# Side-chain recognition between a minibinder and a DUF5615 protein

The target was a DUF5615 domain-containing protein.

Target sequence: MALAYYFDVHIPRAIKNGLLLKGIDVLTSQDDDTSLLSDFEILKRATEKNRVMVSFDDDLLSIAANLISKGDKFGGLIYAHPMRITIGKCVKDLELIALSLLPDEMKNQIIFLPLKSDV

Starting minibinder sequence: MTKEEYIELAKEYAKIISKNGKGSLYIFFSKNGPSIMFTNDEEAKEKQKKIFEELLGEVTEYEIKI

Predicted structure:
């Protein structure tokens, strides 16, 4: 069963649309009416929904790293810097992860995109 | 990106993480390109390394302690 994702408000809609066309389940903060929640609350919300958080936000990266350091559980984070990844590459990598990893394999971890460099 | 450029990118991530986190950033270098993760749990690292080996081919591990 493929992973399901939770996107923060900053992820471009083109990435969501690219994944939906590939049959990957994506919920956004906009869809879930959580656009005003704090970064910690959004991470908790994604975990409650059995979804892996996807974010371009350094503050979310810092919060997730703190949770890992304290041994606090969450559903995992996939992080990318928006200036270091294209929309197409982001869609490809998220598809690969969703089809290749189980939810338990993503728990309590941070994976950084891009997974693979073309250079 | 060269291996050295990826290590510098991981050090940038380490600066962000070090504000409130402890653990290690791991780079798994392979012929199909690197991947980066953060964890403080050796078992989690070994499990993820095996997953990346299946996805990307044989990997060489580099660690940045935080």
């Amino acid at each position: 069963m493929a992973l399901a994702y939770y996107f923060d408000v900053h992820i471009p809609r083109a990435i969501k649309n690219g994944l939906l066309l590939k049959g990957i389940d994506v919920l956004t903060s906009q869809d879930d009416d959580t656009s005003l929640l704090s970064d910690f609350e959004i991470l908790k919300r994604a975990t409650e929904k059995n979804r892996v958080m996807v974010s371009f936000d350094d503050d979310l990266l810092s919060i997730a790293a703190n949770l890992i350091s304290k041994g606090d559980k969450f559903g995992g984070l996939i992080y990318a810097h928006p200036m270091r990844i294209t929309i197409g590459k982001c869609v490809k990598d998220l598809e690969l992860i969703a089809l290749s990893l189980l939810p338990d394999e993503m728990k309590n971890q941070i994976i950084f995109l891009p997974l693979k460099s073309d250079v | 990106m060269t291996k050295e450029e990826y290590i510098e990118l991981a050090k940038e991530y380490a600066k962000i993480i070090s504000k409130n986190g402890k653990g290690s950033l791991y780079i798994f270098f392979s012929k199909n390109g690197p991947s980066i993760m953060f964890t403080n749990d050796e078992e989690a690292k070994e499990k993820q390394k095996k997953i990346f080996e299946e996805l990307l081919g044989e990997v060489t591990e580099y660690e940045i302690k935080i």

All structures and binding effects described here were computed, and none was measured.

## The binder's strands and flanking helices

The first mutant, F38L, brought a large predicted loss of affinity relative to the starting design, which served as the baseline. F38, on the binder's second strand, had rested against the target's A65, I68 and I110 while its backbone hydrogen-bonded to I110. With leucine there, the binder could not be placed reliably on the target. Leucine is also hydrophobic, but it is smaller and lacks a flat ring, so it probably filled this nonpolar patch less well.

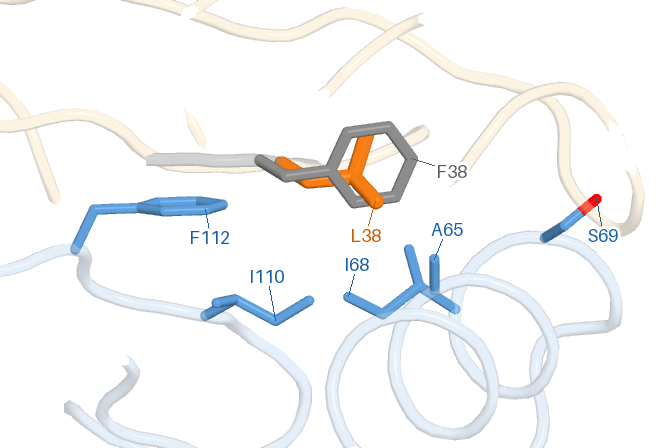
F38L is shown with the old side chain in gray, the new one in orange, and target residues A65, I68, S69, I110 and F112 in blue. Throughout, dashed lines are the polar contacts of just the one model drawn; some don't hold up in repeat predictions, and the text doesn't count them.

Predicted affinity was lower for Y13K, in the binder's first helix. The tyrosine had lain against the target's aromatic Y79 and F112. Lysine still reached both, adding a hydrogen bond to Y79 and a salt bridge to target D58, and binder P34 settled against target S117. However, binder E12 lost its salt bridge to target R84, and binder I16 lost contact with target L61. The new polar interactions apparently did not make up for the missing ring and the disturbed neighbors.

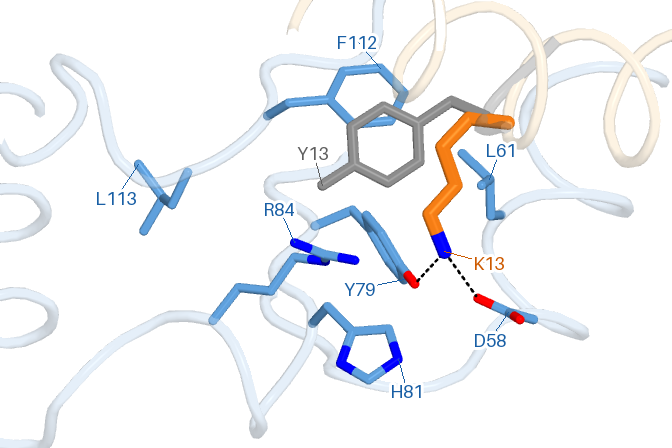
Y13K is shown among target residues that include D58, L61, Y79, R84 and F112.

L25I left predicted affinity essentially unchanged and was not kept. Leucine, on the binder's first strand, had touched target F112, whereas isoleucine made no lasting contact with the target. This contact seemed dispensable, perhaps because binder Y13 and I36 also covered the same ring.

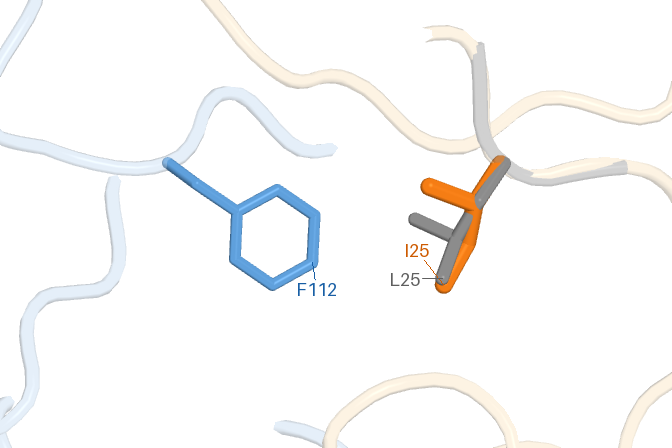
L25I is shown beside target F112.

In the binder's second helix, I51L had a negative predicted effect. Isoleucine had met both L101 and E105 of the target, but leucine retained only E105. Because these side chains are isomers, the result pointed to shape: moving the branch point appeared to cost a useful nonpolar contact with L101.

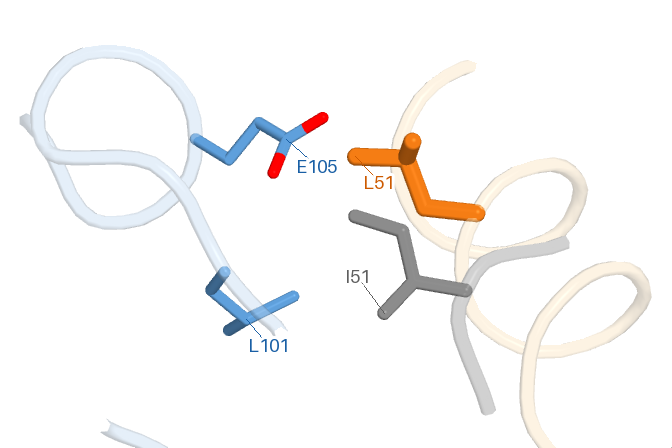
I51L is shown with target L101 and E105.

K19Q made no appreciable difference to predicted affinity, and the baseline kept its lysine. Either residue at this position in the first helix only grazed target S62, which suggested that the positive charge contributed little to recognition.

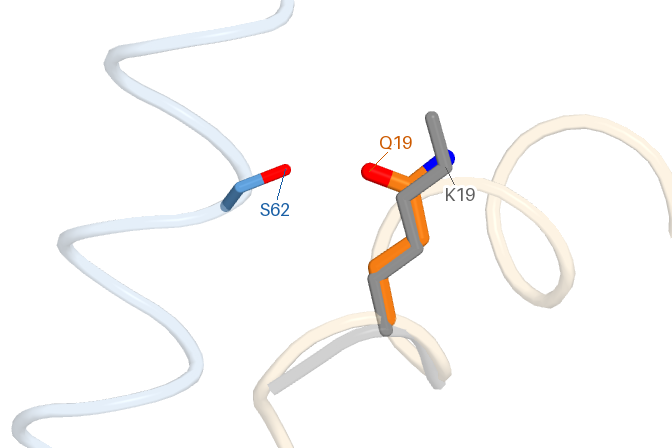
K19Q is shown near target S62.

Y13I was expected to reduce affinity. Isoleucine preserved the contact with target F112 but gave up the one with Y79, while elsewhere binder L56 came against target K116. Hydrophobic character alone seemed insufficient at position 13, where the longer, broader tyrosine could span both target rings.

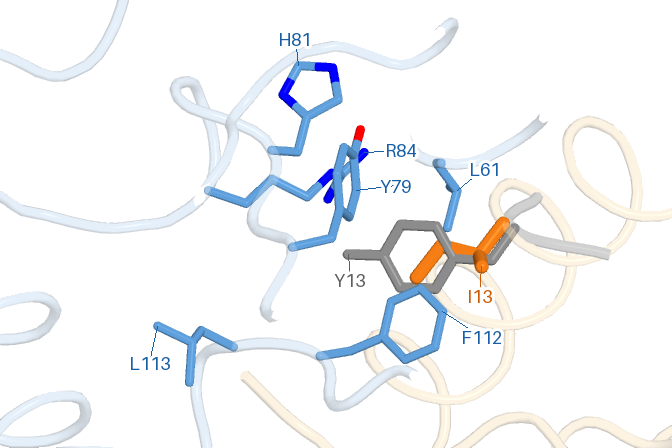
Y13I is shown with nearby target residues, including Y79, H81 and F112.

The combination I17V+G33S+S35W+I36D produced a large predicted loss. In the baseline, binder I17 on the first helix had leaned on target L61 and A65. On the second strand, G33 had skirted target L115, K116 and S117, S35 had brushed L115, and I36 had engaged target F112 through both its side chain and a backbone hydrogen bond. The mutant gave no dependable model of the complex. A bulky tryptophan might have crowded the paired strands, or an aspartate might have been costly to bury beside a phenyl ring, but no single substitution could be blamed.

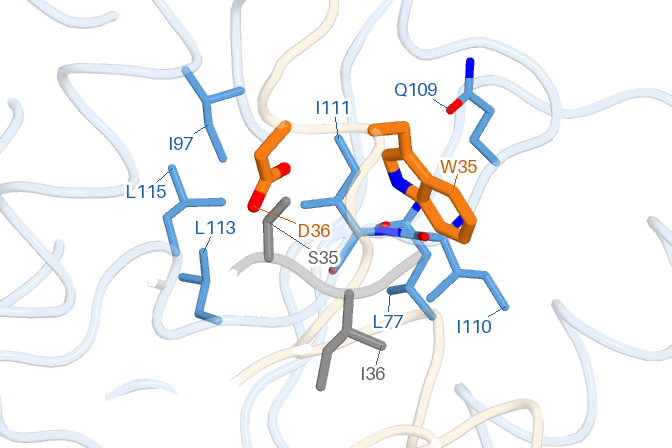
I36D and S35W are shown with the mutant superimposed on the baseline's pose, among target residues including Q109, I110, I111, L113 and L115.

With L55S, predicted affinity fell. Leucine, in the binder's second helix, had sat against target S100, and serine found no consistent partner. A short polar side chain probably left this part of the target uncovered, and serine is also less favorable than leucine within a helix.

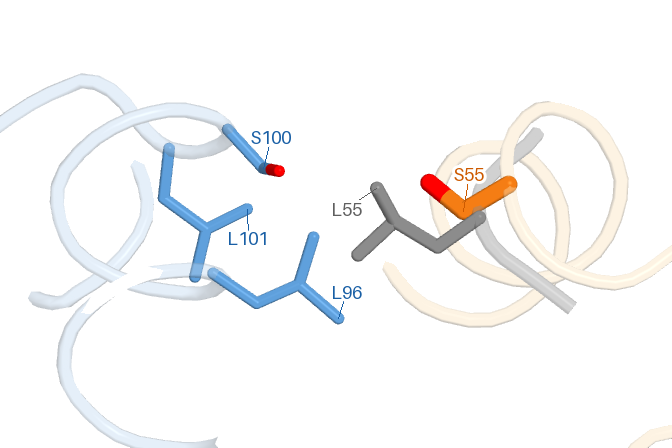
L55S is shown with target L96, S100 and L101.

The predicted effect of F38I was strongly negative. As with leucine, the ring's contacts with target A65, I68 and I110 gave way to a complex of uncertain geometry. Isoleucine generally suits a β-strand, so poor strand preference was an unlikely cause. Together, the aliphatic replacements suggested that this site depended on the size and shape of phenylalanine.

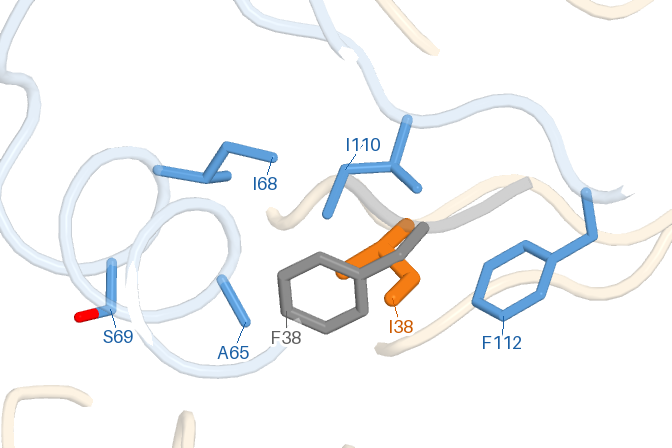
F38I is shown facing target A65, I68, S69, I110 and F112.

I36T was predicted to be neutral and was not carried forward. Threonine, like isoleucine, lay against target F112 and maintained the backbone hydrogen bond to it. Both residues are β-branched, and the site appeared to tolerate a smaller, partly polar side chain while the strand pairing held.

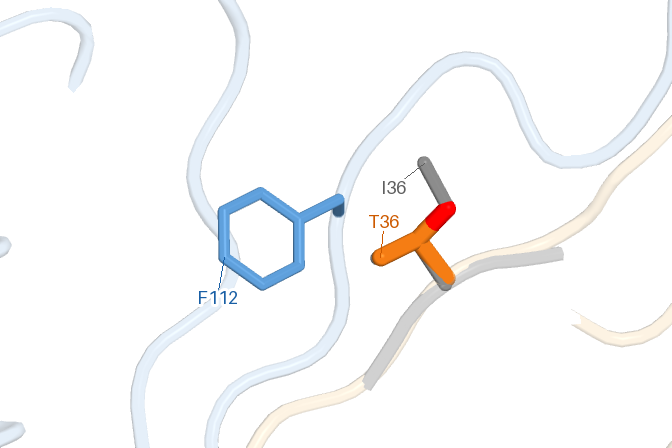
I36T is shown next to target F112.

A predicted loss followed from F52L. From the binder's second helix, the phenylalanine had reached target I111 and L115. The leucine mutant had no well-defined binding mode, so its contacts could not be compared. Plausibly, the smaller side chain fell short of this hydrophobic surface or supported the binder's own helix less well.

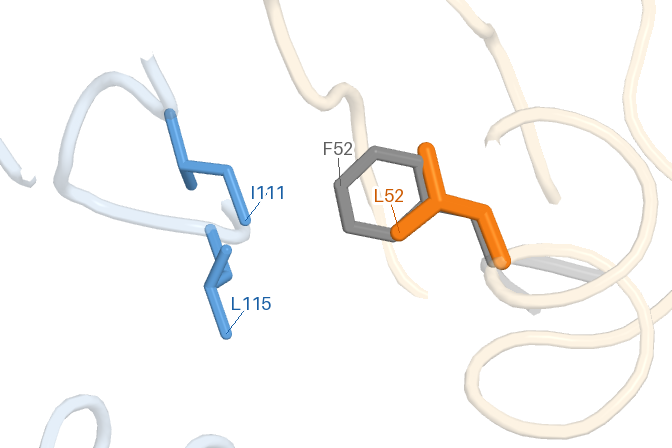
F52L is shown with target I111 and L115.

Y13V lowered predicted affinity. Where tyrosine had bridged target Y79 and F112, valine left the binder's placement unresolved. Valine is short and a poor helix former, either of which could have mattered. Since lysine and isoleucine had also fallen below the baseline, the simplest shared explanation was the loss of an aromatic ring against an aromatic surface.

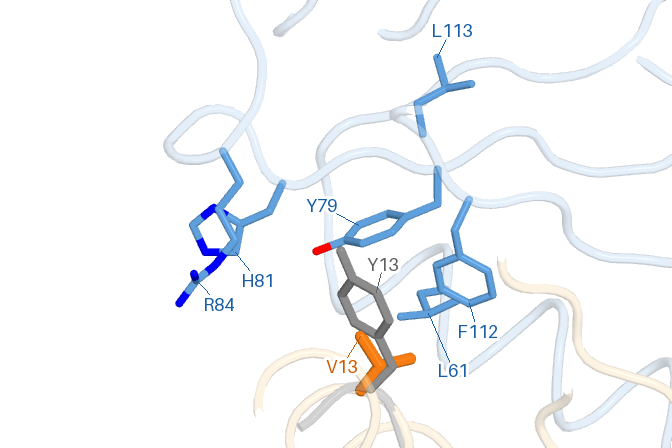
Y13V is shown amid target residues including L61, Y79 and F112.

Predicted affinity held about level with L55I, so the starting design remained the baseline. Isoleucine kept leucine's contact with target S100 and also reached target L96, with no evident benefit. Set beside L55S, this suggested that position 55 needed nonpolar bulk but, unlike position 51, was indifferent to branching.

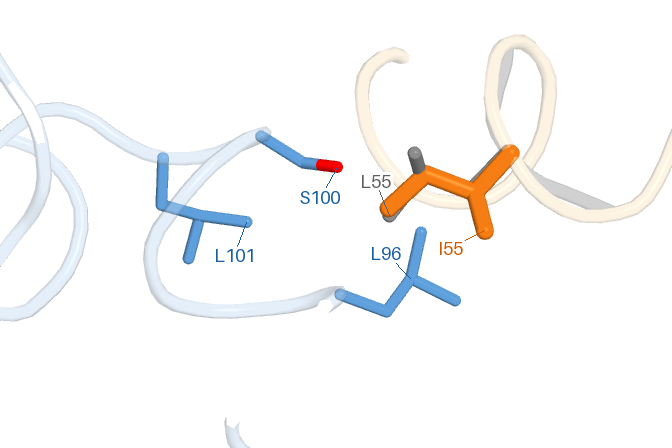
L55I is shown alongside target L96, S100 and L101.

## Along the target's C-terminal strand and adjoining loops

P34V gave a predicted gain and became the new baseline. Proline, near the start of the binder's second strand, had only skimmed the target loop from P114 to S117. Valine formed a backbone hydrogen bond with target K116, although binder F52 lost its contact with target L115. Proline has no amide hydrogen and restricts the backbone, whereas valine can donate a hydrogen bond and favors an extended chain. The substitution therefore probably let the strand pairing run farther along the target.

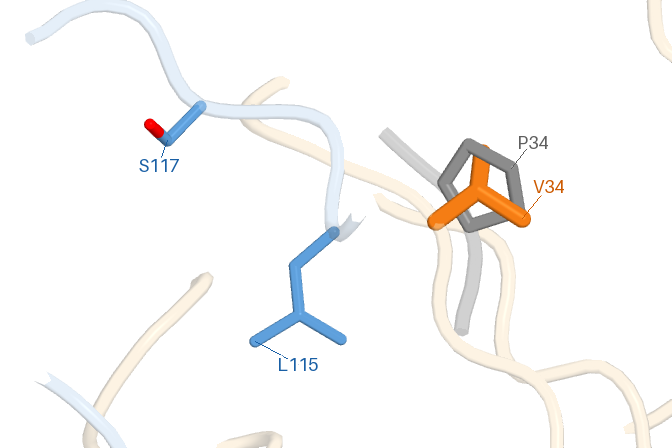
P34V is shown with target L115 and S117.

Adding A44I made predicted affinity much higher, and it joined P34V in the baseline. Alanine, in the binder's second helix, had made no sustained contact with the target, but isoleucine reached across to target N108 and Q109. Although these residues are polar, their backbone and methylene groups offer surface for packing, and the larger side chain likely filled a gap over them. Binder F52 also regained target L115, while the hydrogen bond from binder V34 to target K116 disappeared, a sign that this bond was not a fixed feature of the complex.

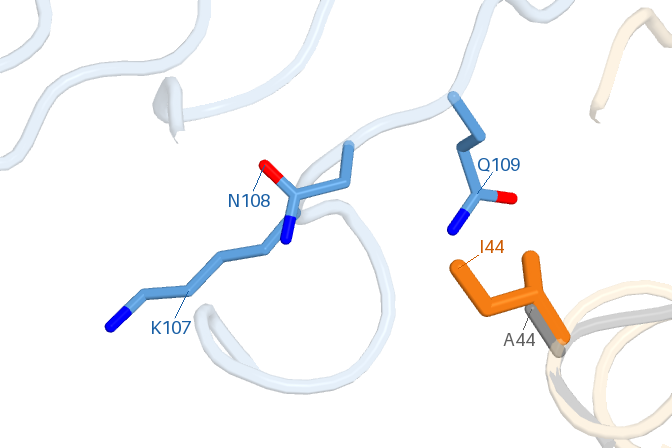
A44I is shown opposite target K107, N108 and Q109.

Y6D+L9E+S35A+I36M was expected to enhance affinity further, and all four substitutions were retained. In the binder's first helix, Y6 had made only glancing contact with target K116 and S117, whereas D6 formed a salt bridge with K116. Binder E9 lay along target R84, as leucine had, and added salt bridges to R84 and K116. Little changed on the second strand: A35, like serine, merely brushed target L115, and M36 kept both the packing and the backbone hydrogen bond with target F112.

Elsewhere, binder M1 met target K116, binder I16 regained contact with target D58, and the backbone bond from binder V34 to K116 returned. Binder Q48 no longer rested against target Q109, though it still hydrogen-bonded to it, and binder F52 again lost target L115. Pairing acidic side chains with the target's basic residues was a plausible source of the gain, but none of these substitutions was tested alone.

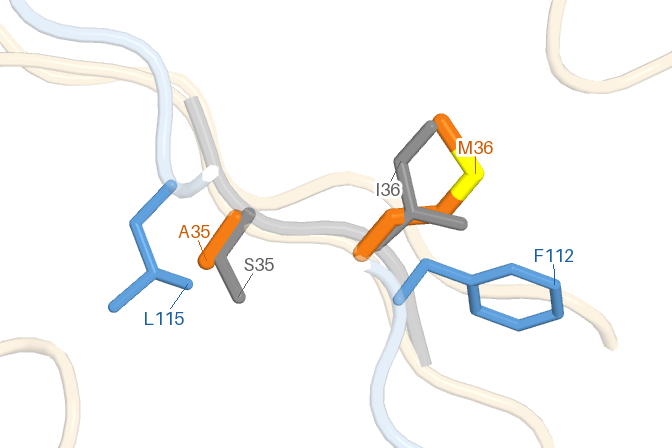
I36M and S35A are shown with target F112 and L115.

## The interface as a whole

The best design carried Y6D+L9E+P34V+S35A+I36M+A44I, and its predicted affinity was much higher than that of the starting design. Its interface was modelled with confidence.

Final sequence: MTKEEDIEEAKEYAKIISKNGKGSLYIFFSKNGVAMMFTNDEEIKEKQKKIFEELLGEVTEYEIKI

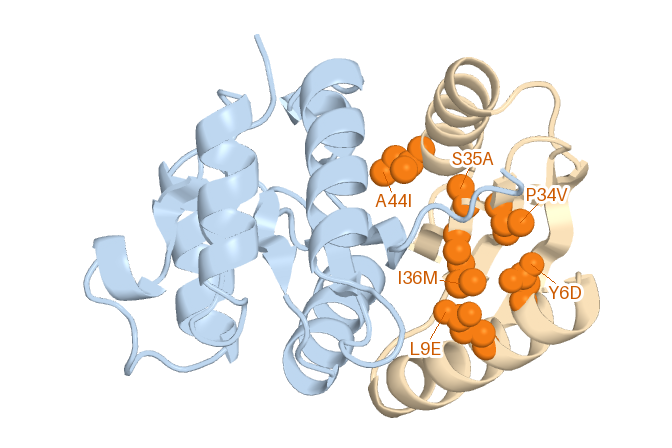
The whole final complex is shown with the target in pale blue, the binder in pale orange, and the side chains that differ from the start as orange spheres.

The predictions favored a binder whose second strand paired with the target backbone, joining binder positions 38, 36 and, less consistently, 34 to target I110, F112 and K116. Valine suited position 34 better than proline. Around this pairing, they favored aromatic side chains: F38 against target A65, I68 and I110, Y13 against target Y79 and F112, and F52 against target I111. Every nonaromatic replacement tried at these positions lowered predicted affinity, most severely at 38.

In the binder's second helix, the preference was for isoleucine at 44 to cover target N108 and Q109, isoleucine over leucine at 51 to reach target L101, and either one at 55 beside target S100. Small residues, namely alanine at 44 and serine at 55, were disfavored. In the first helix, the best design presented acidic residues at 6, 9 and 12 to target K116 and R84, although their individual contributions remained unresolved.

Binder positions 19, 25 and 36 tolerated modest changes, but the combination that included tryptophan at 35 and aspartate at 36 was one to avoid. Overall, the predictions favored preserving the aromatic contacts and strand pairing while adding nonpolar bulk and complementary charge along the neighboring target loops.